# Side-chain requirements for a nanobody against a threonyl-tRNA synthetase editing domain

A binder at this site must fit a proline-rich, largely nonpolar loop while also accommodating the carboxylates of a neighboring helix and strand, which are costly to bury without polar partners. The target is a threonyl-tRNA synthetase editing domain-containing protein from Gammaproteobacteria, and the binder is a 117-residue nanobody (VHH). All structures and binding outcomes here are inferred by computation, not measured.

Target sequence: MKLLVFHAKSFRFEPEKRSSELGPEAPPPGSSEITDALVAFVHCEPRDANRRDAVIKQAVKYFEWLSRKRELSKFLLHSFAHLDEERAPPEVALDLLGTLAEQLRGKGFEVLETPFGWSLSWTLATPGHPHAKTFKVL

Starting nanobody: QVQLVESGGGLVQAGGSLRLSCAASGITFSDYYMAWYRQDPGKQRALVARIYFAGLTTYDDSVKGRFTISRDNAKNTVHLQMNSLKPEDTAVYYCNAVYPYIGVDYWGQGTQVTVSS

Co-folded model of the target and the binder:
Amino acid sequence: MKLLVFHAKSFRFEPEKRSSELGPEAPPPGSSEITDALVAFVHCEPRDANRRDAVIKQAVKYFEWLSRKRELSKFLLHSFAHLDEERAPPEVALDLLGTLAEQLRGKGFEVLETPFGWSLSWTLATPGHPHAKTFKVL
Amino acid sequence: QVQLVESGGGLVQAGGSLRLSCAASGITFSDYYMAWYRQDPGKQRALVARIYFAGLTTYDDSVKGRFTISRDNAKNTVHLQMNSLKPEDTAVYYCNAVYPYIGVDYWGQGTQVTVSS
């Protein structure tokens, strides 16, 4: 699992086109925005299917650490299969993201998810410091 | 007002079957991830099964092959078919609905499942 995580001053998205039958038939109403949050672009890898519980546990620990380091308690998880040439099957990615979101919510974090299986337009505003983004391979 | 109402719990002998149902109201049901959780005395709720859009399902390893989650978006219902029940399946079972886009979830009141040896 590859994680590209931003300190977002704001992240706004709008669903534009359904790209998978795993996605909802209708988009969420209107545009969505989160502010002062950790926005994670999550690339699920083929090997993650064989170590599901372990990679989720590692991801939760990494996000807990980031939350303390950045003093942010809100997350947005976005499925983003463009950080490598190989990617997990869509069903595996949906399960990993949904489970990760659930476990973070169980830890008391506010967690939003972008609509899986939809192509989005989006904008991201980050502060201009070197810690405004991190990359982690799990 | 959002309501999740569980039914179908009860007492059953080991090796038996139960079918839990959860009726949802006050939500656009097709926009929600649906799940069943269980709670043992003195423990936190644990995921049993989840169903996503388009019928993708996930299960806790302890119930895989014995339990089947399903949803009927036309009737706003989610079900848990529980086969080959064991005494260790005894718990309160909760229906859960998650609207992931704003991070909101809802819980039912729970239904008791008791499996006797």

Numbering runs sequentially along each chain and follows no antibody scheme. Residues belong to the binder unless marked as the target's. Each trial edits the parent, meaning the best design so far, and is compared with it.

In the starting model, CDR2 spans the target's loop at L22 and P24 and its helix at E91, L94 and D95. CDR3 lies along target E113 to P115, while framework residues Y37 and R50 engage target E102.

## Trial 1: Y101L

With Y101L in CDR3, the nanobody is predicted to bind far worse. The tyrosine rests against target P28, T114 and P115, whereas the leucine variant cannot be placed reliably on the target. Aromatic faces pair well with proline rings, and a smaller, branched side chain probably cannot reproduce that fit.

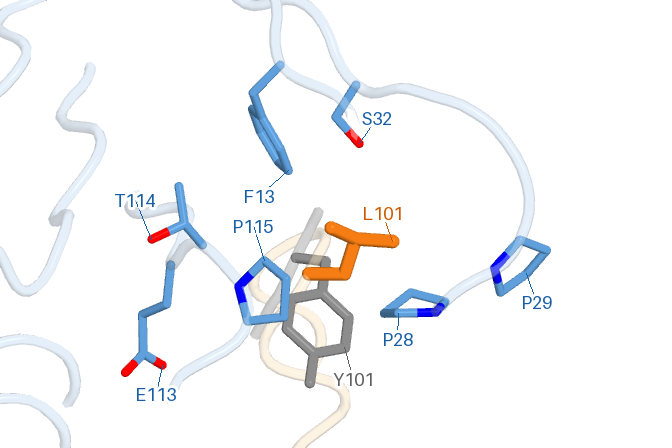
Y101L beside target P28, T114 and P115, with the old side chain in gray, the new one in orange and target residues in blue. Only one of the repeated predictions is pictured each time, with dashes for its possible hydrogen bonds; the discussion ignores those that don't recur across predictions.

## Trial 2: D31N

The CDR1 edit D31N improves predicted binding and is carried forward. Aspartate has no stable contact, while asparagine brushes target P24, A26, P27 and P28. Nearby, Y33 gains a hydrogen bond to target E113. Removing the charge plausibly lets CDR1 settle closer to a nonpolar loop within an acidic site.

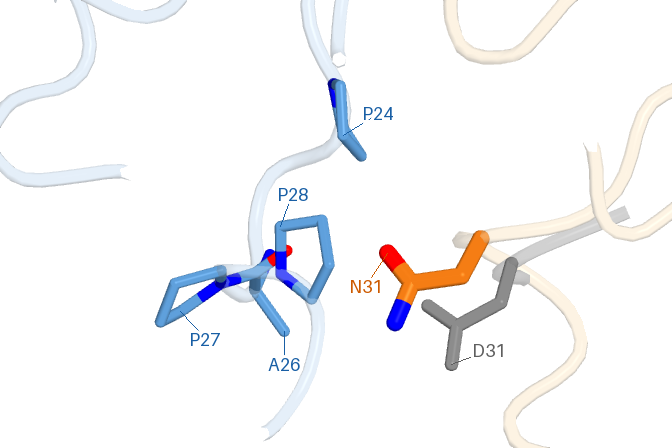
D31N with target P24, A26, P27 and P28.

## Trial 3: Y52P

Predicted affinity falls sharply with Y52P in CDR2. The tyrosine covers L94, D95 and G98 on the target helix, and the proline variant yields no dependable complex. Proline both removes the aromatic surface and constrains the backbone, so either effect could be responsible.

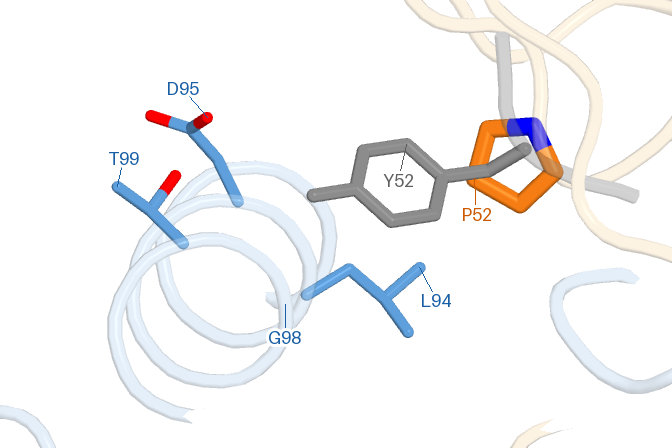
Y52P with target L94, D95, G98 and T99.

## Trial 4: Y33N

Y33N, in CDR1, is predicted to be strongly deleterious. Y33 lies against target E113 and hydrogen-bonds to it; with asparagine, the binding mode becomes uncertain. Asparagine can also donate a hydrogen bond, but probably lacks the reach and surface needed here.

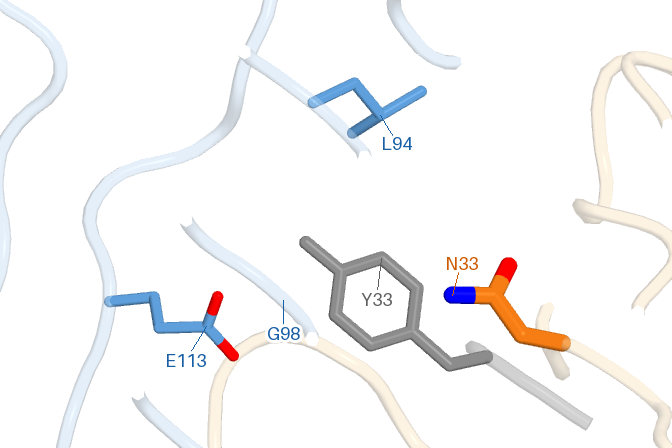
Y33N near target L94, G98 and E113.

## Trial 5: Y99E

The CDR3 edit Y99E greatly reduces predicted binding. Tyrosine only grazes target P28 and P29, and glutamate retains a slight contact with the former. So small a contact change does not explain the loss. The ring may support the shape of CDR3, and an added negative charge may suit this acidic site poorly.

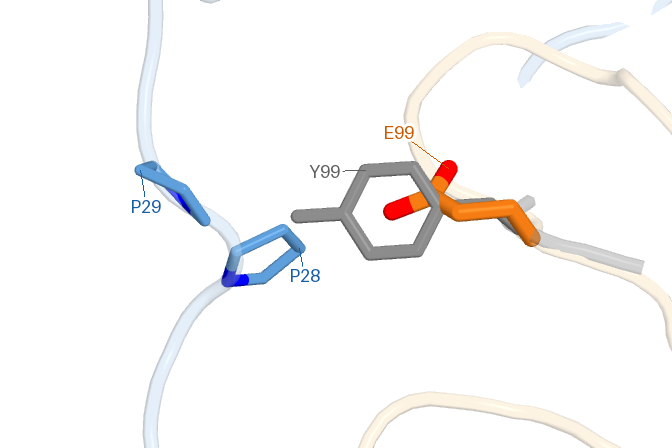
Y99E beside target P28 and P29.

## Trial 6: Y101K

The Y101K variant is predicted to bind much worse than the parent. The aromatic contact with target P28, T114 and P115 gives way to a complex too uncertain to interpret. Neither lysine nor leucine substitutes for this CDR3 tyrosine, suggesting that its ring offers something that length or hydrophobicity alone does not.

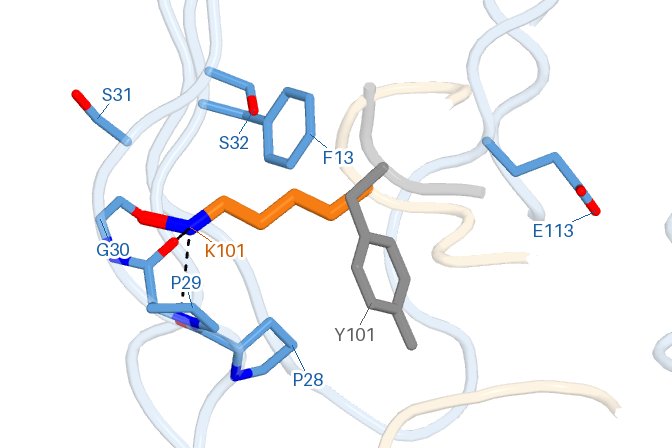
Y101K near target F13, P28, P29 and E113.

## Trial 7: T58G

T58G, in CDR2, causes a large fall in predicted affinity. Threonine sits against target D95, while glycine makes no lasting contact. Beyond removing that surface, glycine may loosen the end of CDR2, since it favors an extended strand much less than threonine does.

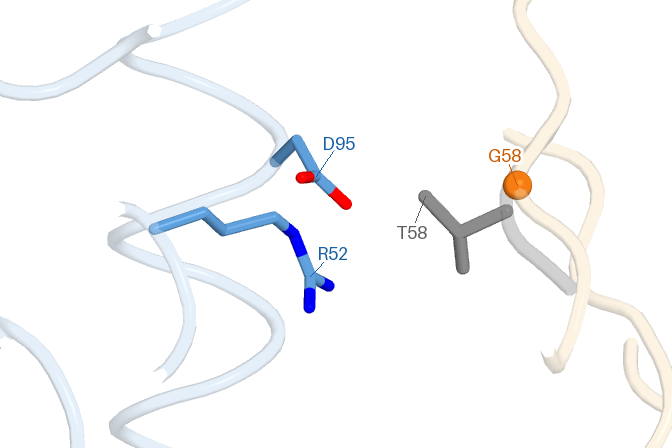
T58G with target R52 and D95.

## Trial 8: P100Y

Predicted binding is severely reduced by P100Y in CDR3. Proline nestles against target E113, and their backbones share a hydrogen bond. The tyrosine variant has no well-defined position on the target. Its bulk may not fit, or the loop may need proline's rigidity to present its backbone.

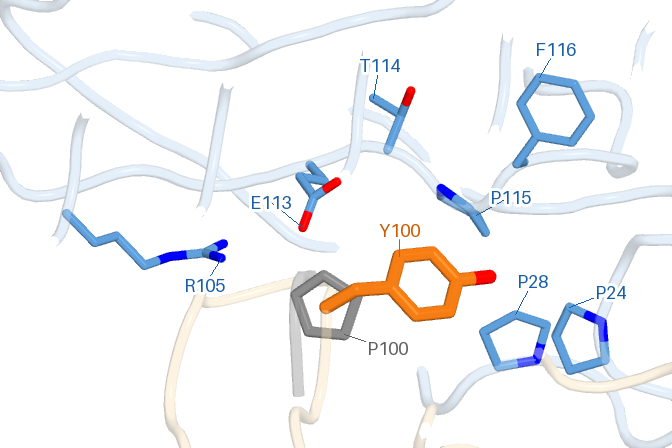
P100Y among target R105, E113, T114, P115 and F116.

## Trial 9: N31E

With N31E in CDR1, the design is predicted to bind worse. The light contacts with target P24, A26, P27 and P28 disappear, as does the hydrogen bond from Y33 to target E113. This mirrors trial 2 and supports the inference that a negative charge is unfavorable at position 31.

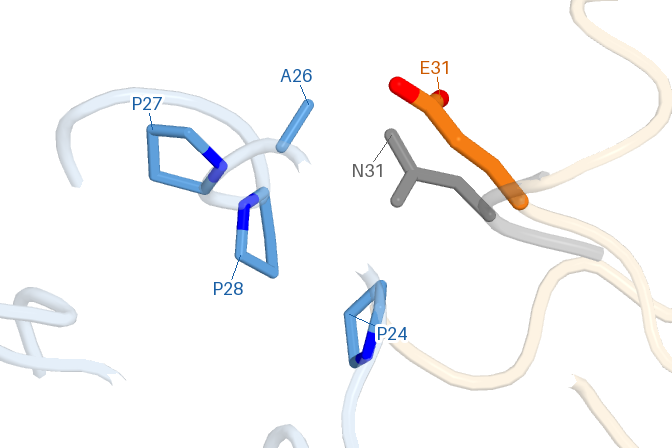
N31E beside target P24, A26, P27 and P28.

## Trial 10: L56F

The CDR2 edit L56F is predicted to be deleterious. Phenylalanine keeps leucine's contacts with target E91 and L94 and extends to target D95. However, Y52 loses its own contact with that aspartate, and Y33 loses its hydrogen bond to target E113. The larger ring appears to gain surface at its neighbors' expense.

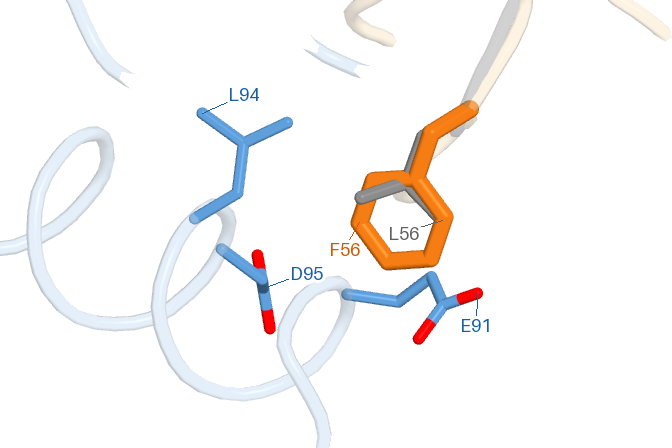
L56F with target E91, L94 and D95.

## Trial 11: Y99I

Predicted affinity falls steeply with Y99I in CDR3. Of tyrosine's glancing contacts with target P28 and P29, isoleucine keeps only the latter. Y101 gains a backbone hydrogen bond with target E113, but the hydrogen bonds from Y33 to target E113 and from R50 to target T99 are lost, along with the contact between Y52 and target D95. Because an uncharged replacement also fares badly, Y99 may help to position the wider interface.

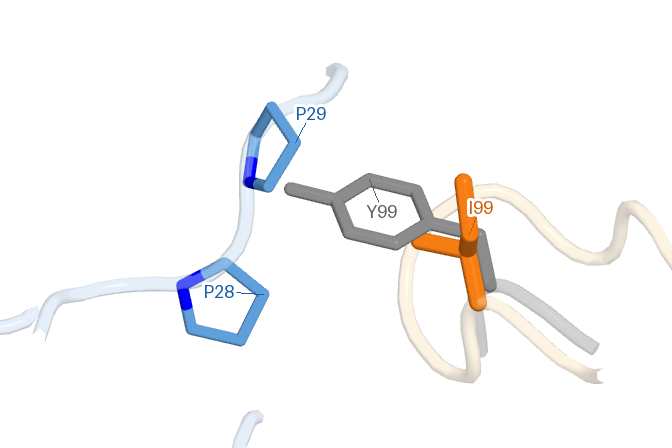
Y99I near target P28 and P29.

## Trial 12: L56G

L56G is predicted to be highly deleterious. The CDR2 leucine leans on target E91 and L94, and without its side chain no reliable binding mode emerges. Lost nonpolar contact is a likely cause, perhaps compounded by a more flexible backbone.

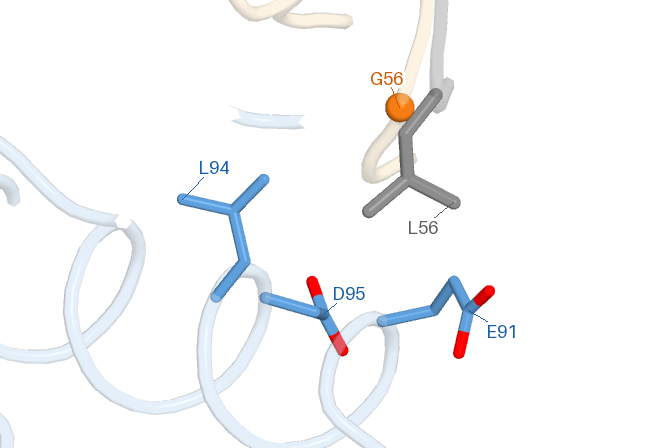
L56G beside target E91, L94 and D95.

## Trial 13: N31L

N31L leaves predicted binding essentially unchanged, and the parent keeps its CDR1 asparagine. Leucine trades light contact along the target's proline-rich loop for firmer contact with target P24. Both neutral residues fare better than the acidic ones, so the absence of negative charge seems to matter more than polarity.

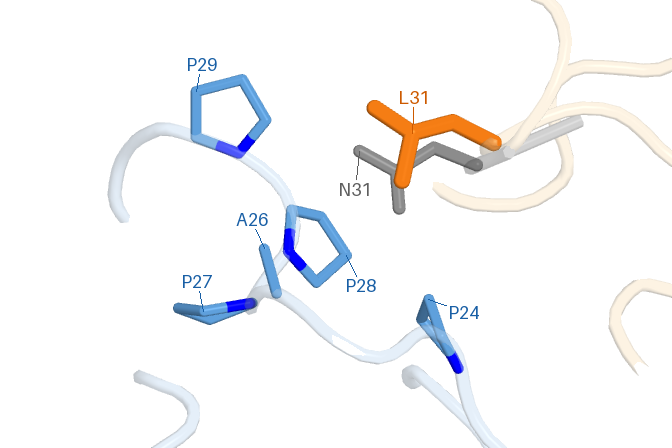
N31L with target P24, A26, P27, P28 and P29.

## Trial 14: F53Y

The CDR2 edit F53Y is predicted to be beneficial and becomes part of the parent. Both rings lie against target G23 and P24. Elsewhere, T58 shifts from simple contact with target D95 to a hydrogen bond. The new hydroxyl has no identified partner, so local contacts do not explain the gain, although a small repositioning of CDR2 could contribute.

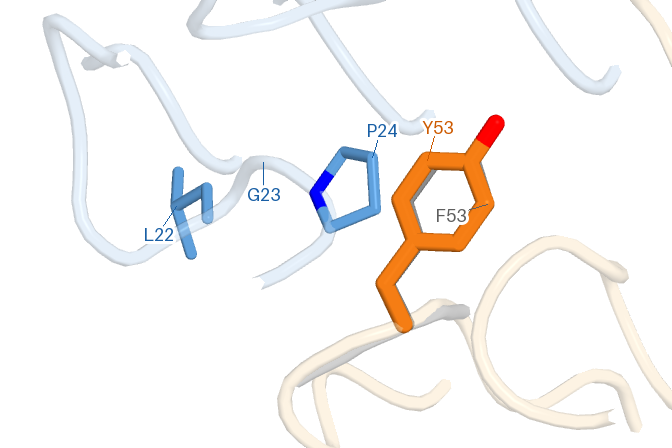
F53Y beside target L22, G23 and P24.

## Trial 15: G103V

With G103V in CDR3, predicted binding is greatly reduced. Glycine skims target R105, V111 and L112, whereas valine presses against target E110 and L112. Firmer contact brings no benefit here, possibly because the loop needs the close approach or the backbone angles that glycine allows.

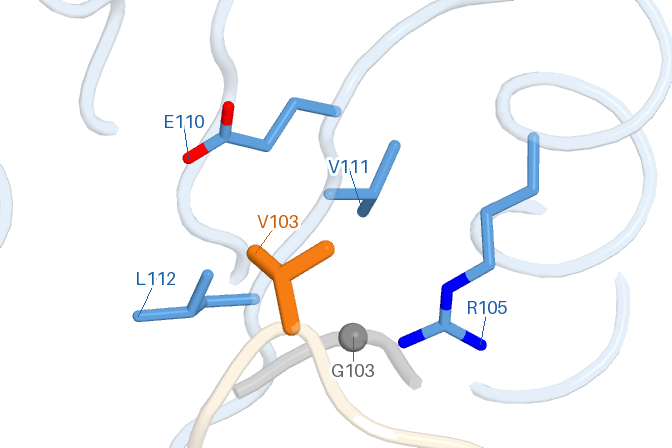
G103V with target R105, E110, V111 and L112.

## Trial 16: I102T

Predicted affinity rises with I102T, and this CDR3 edit is retained. Isoleucine makes marginal contact with target L112, and threonine lightly meets both target V111 and L112. The backbone of P100 also gains a hydrogen bond to target R105. A smaller, more polar side chain may give that arginine room to approach the loop.

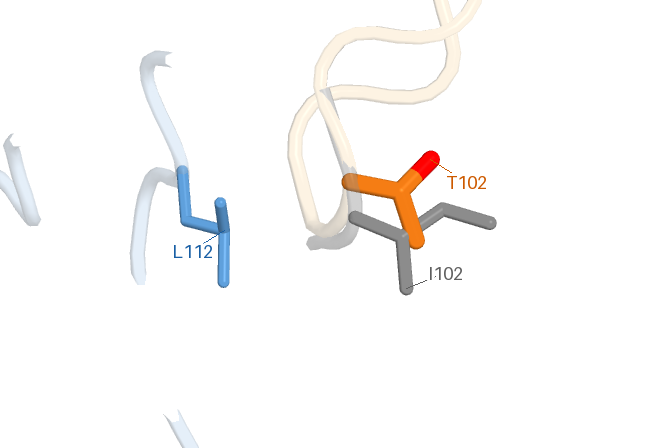
I102T beside target L112.

## Trial 17: L56R

The L56R variant is predicted to bind far worse. Arginine maintains the CDR2 contact with target E91 but gives up target L94, and A54 loses contact with target L22. No salt bridge appears despite the nearby carboxylates. Together with the phenylalanine and glycine variants, this suggests a preference for a medium-sized nonpolar side chain.

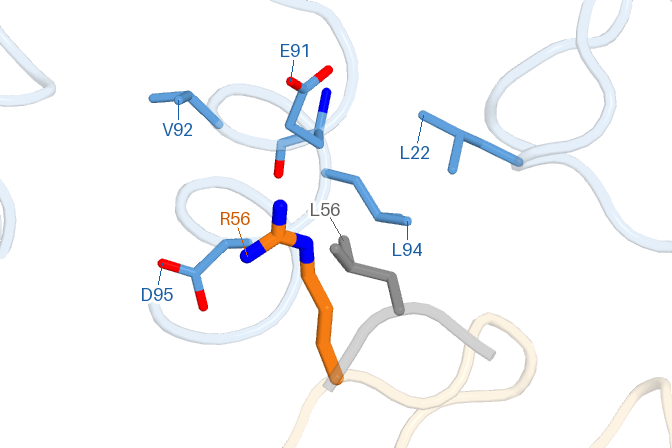
L56R near target L22, E91, L94 and D95.

## Trial 18: P100V

P100V, in CDR3, sharply reduces predicted binding. Valine preserves both the side-chain contact and the backbone hydrogen bond with target E113. However, the backbone bond to target R105 is lost, and Y33 no longer rests against target E113. As tyrosine also fares badly here, proline's restricted geometry probably helps to organize this region.

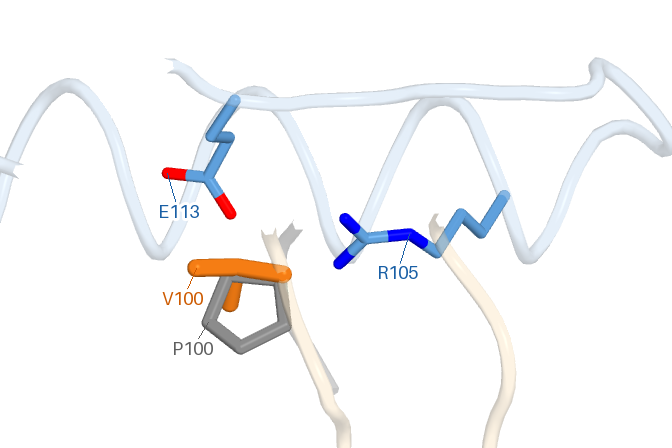
P100V with target R105 and E113.

## The final design

The best design comes from trial 16 and carries D31N, F53Y and I102T. It is predicted to bind far better than the starting nanobody, and its interface is modelled with confidence.

Final nanobody: QVQLVESGGGLVQAGGSLRLSCAASGITFSNYYMAWYRQDPGKQRALVARIYYAGLTTYDDSVKGRFTISRDNAKNTVHLQMNSLKPEDTAVYYCNAVYPYTGVDYWGQGTQVTVSS

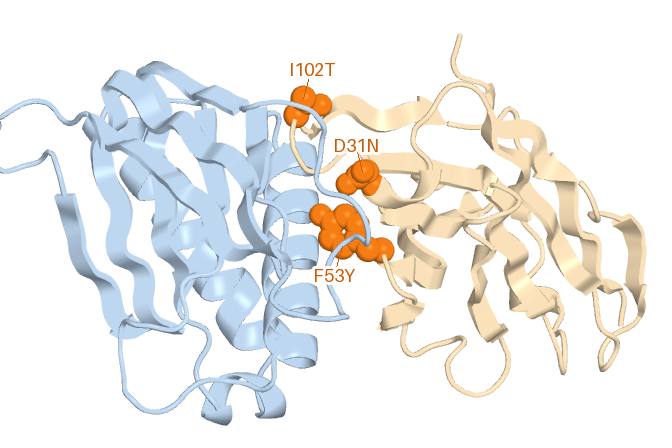
The whole final complex, with the target in pale blue, the binder in pale orange and the side chains changed by D31N, F53Y and I102T as orange spheres.

## What this target wants from a binder

Along the target strand, the predictions favor a precisely shaped CDR3. P100 hydrogen-bonds through its backbone to target E113 and R105, with the small residues T102 and G103 close by. The target's glutamates are met by long hydrogen-bond donors: Y33 reaches target E113, while Y37 and R50 form a hydrogen bond and a salt bridge, respectively, with target E102. No trial tests those framework positions.

At the target's prolines, the predictions favor aromatic rings. Y101 lies against target P28, T114 and P115, and Y53 against target G23 and P24, with Y99 probably in a supporting role. Position 31 is best left neutral. Its asparagine hydrogen-bonds to the backbone of target A26 in the final model, though leucine does about as well when tried.

On the target helix, the favored arrangement is Y52 over target L94, D95 and G98, with a medium-sized nonpolar L56 against target E91 and L94. Threonine is strongly preferred to glycine at position 58, even though its contact with target D95 is not a feature of the final model.

The predictions argue against acidic residues at 31 and 99, nonaromatic replacements for the tyrosines tested, and exchanging P100 or G103 for bulkier residues. They also disfavor enlarging, removing or adding positive charge to the side chain at 56. The predicted gains all come from modest edits that leave the central contacts in place and coincide with a new hydrogen bond elsewhere in the interface.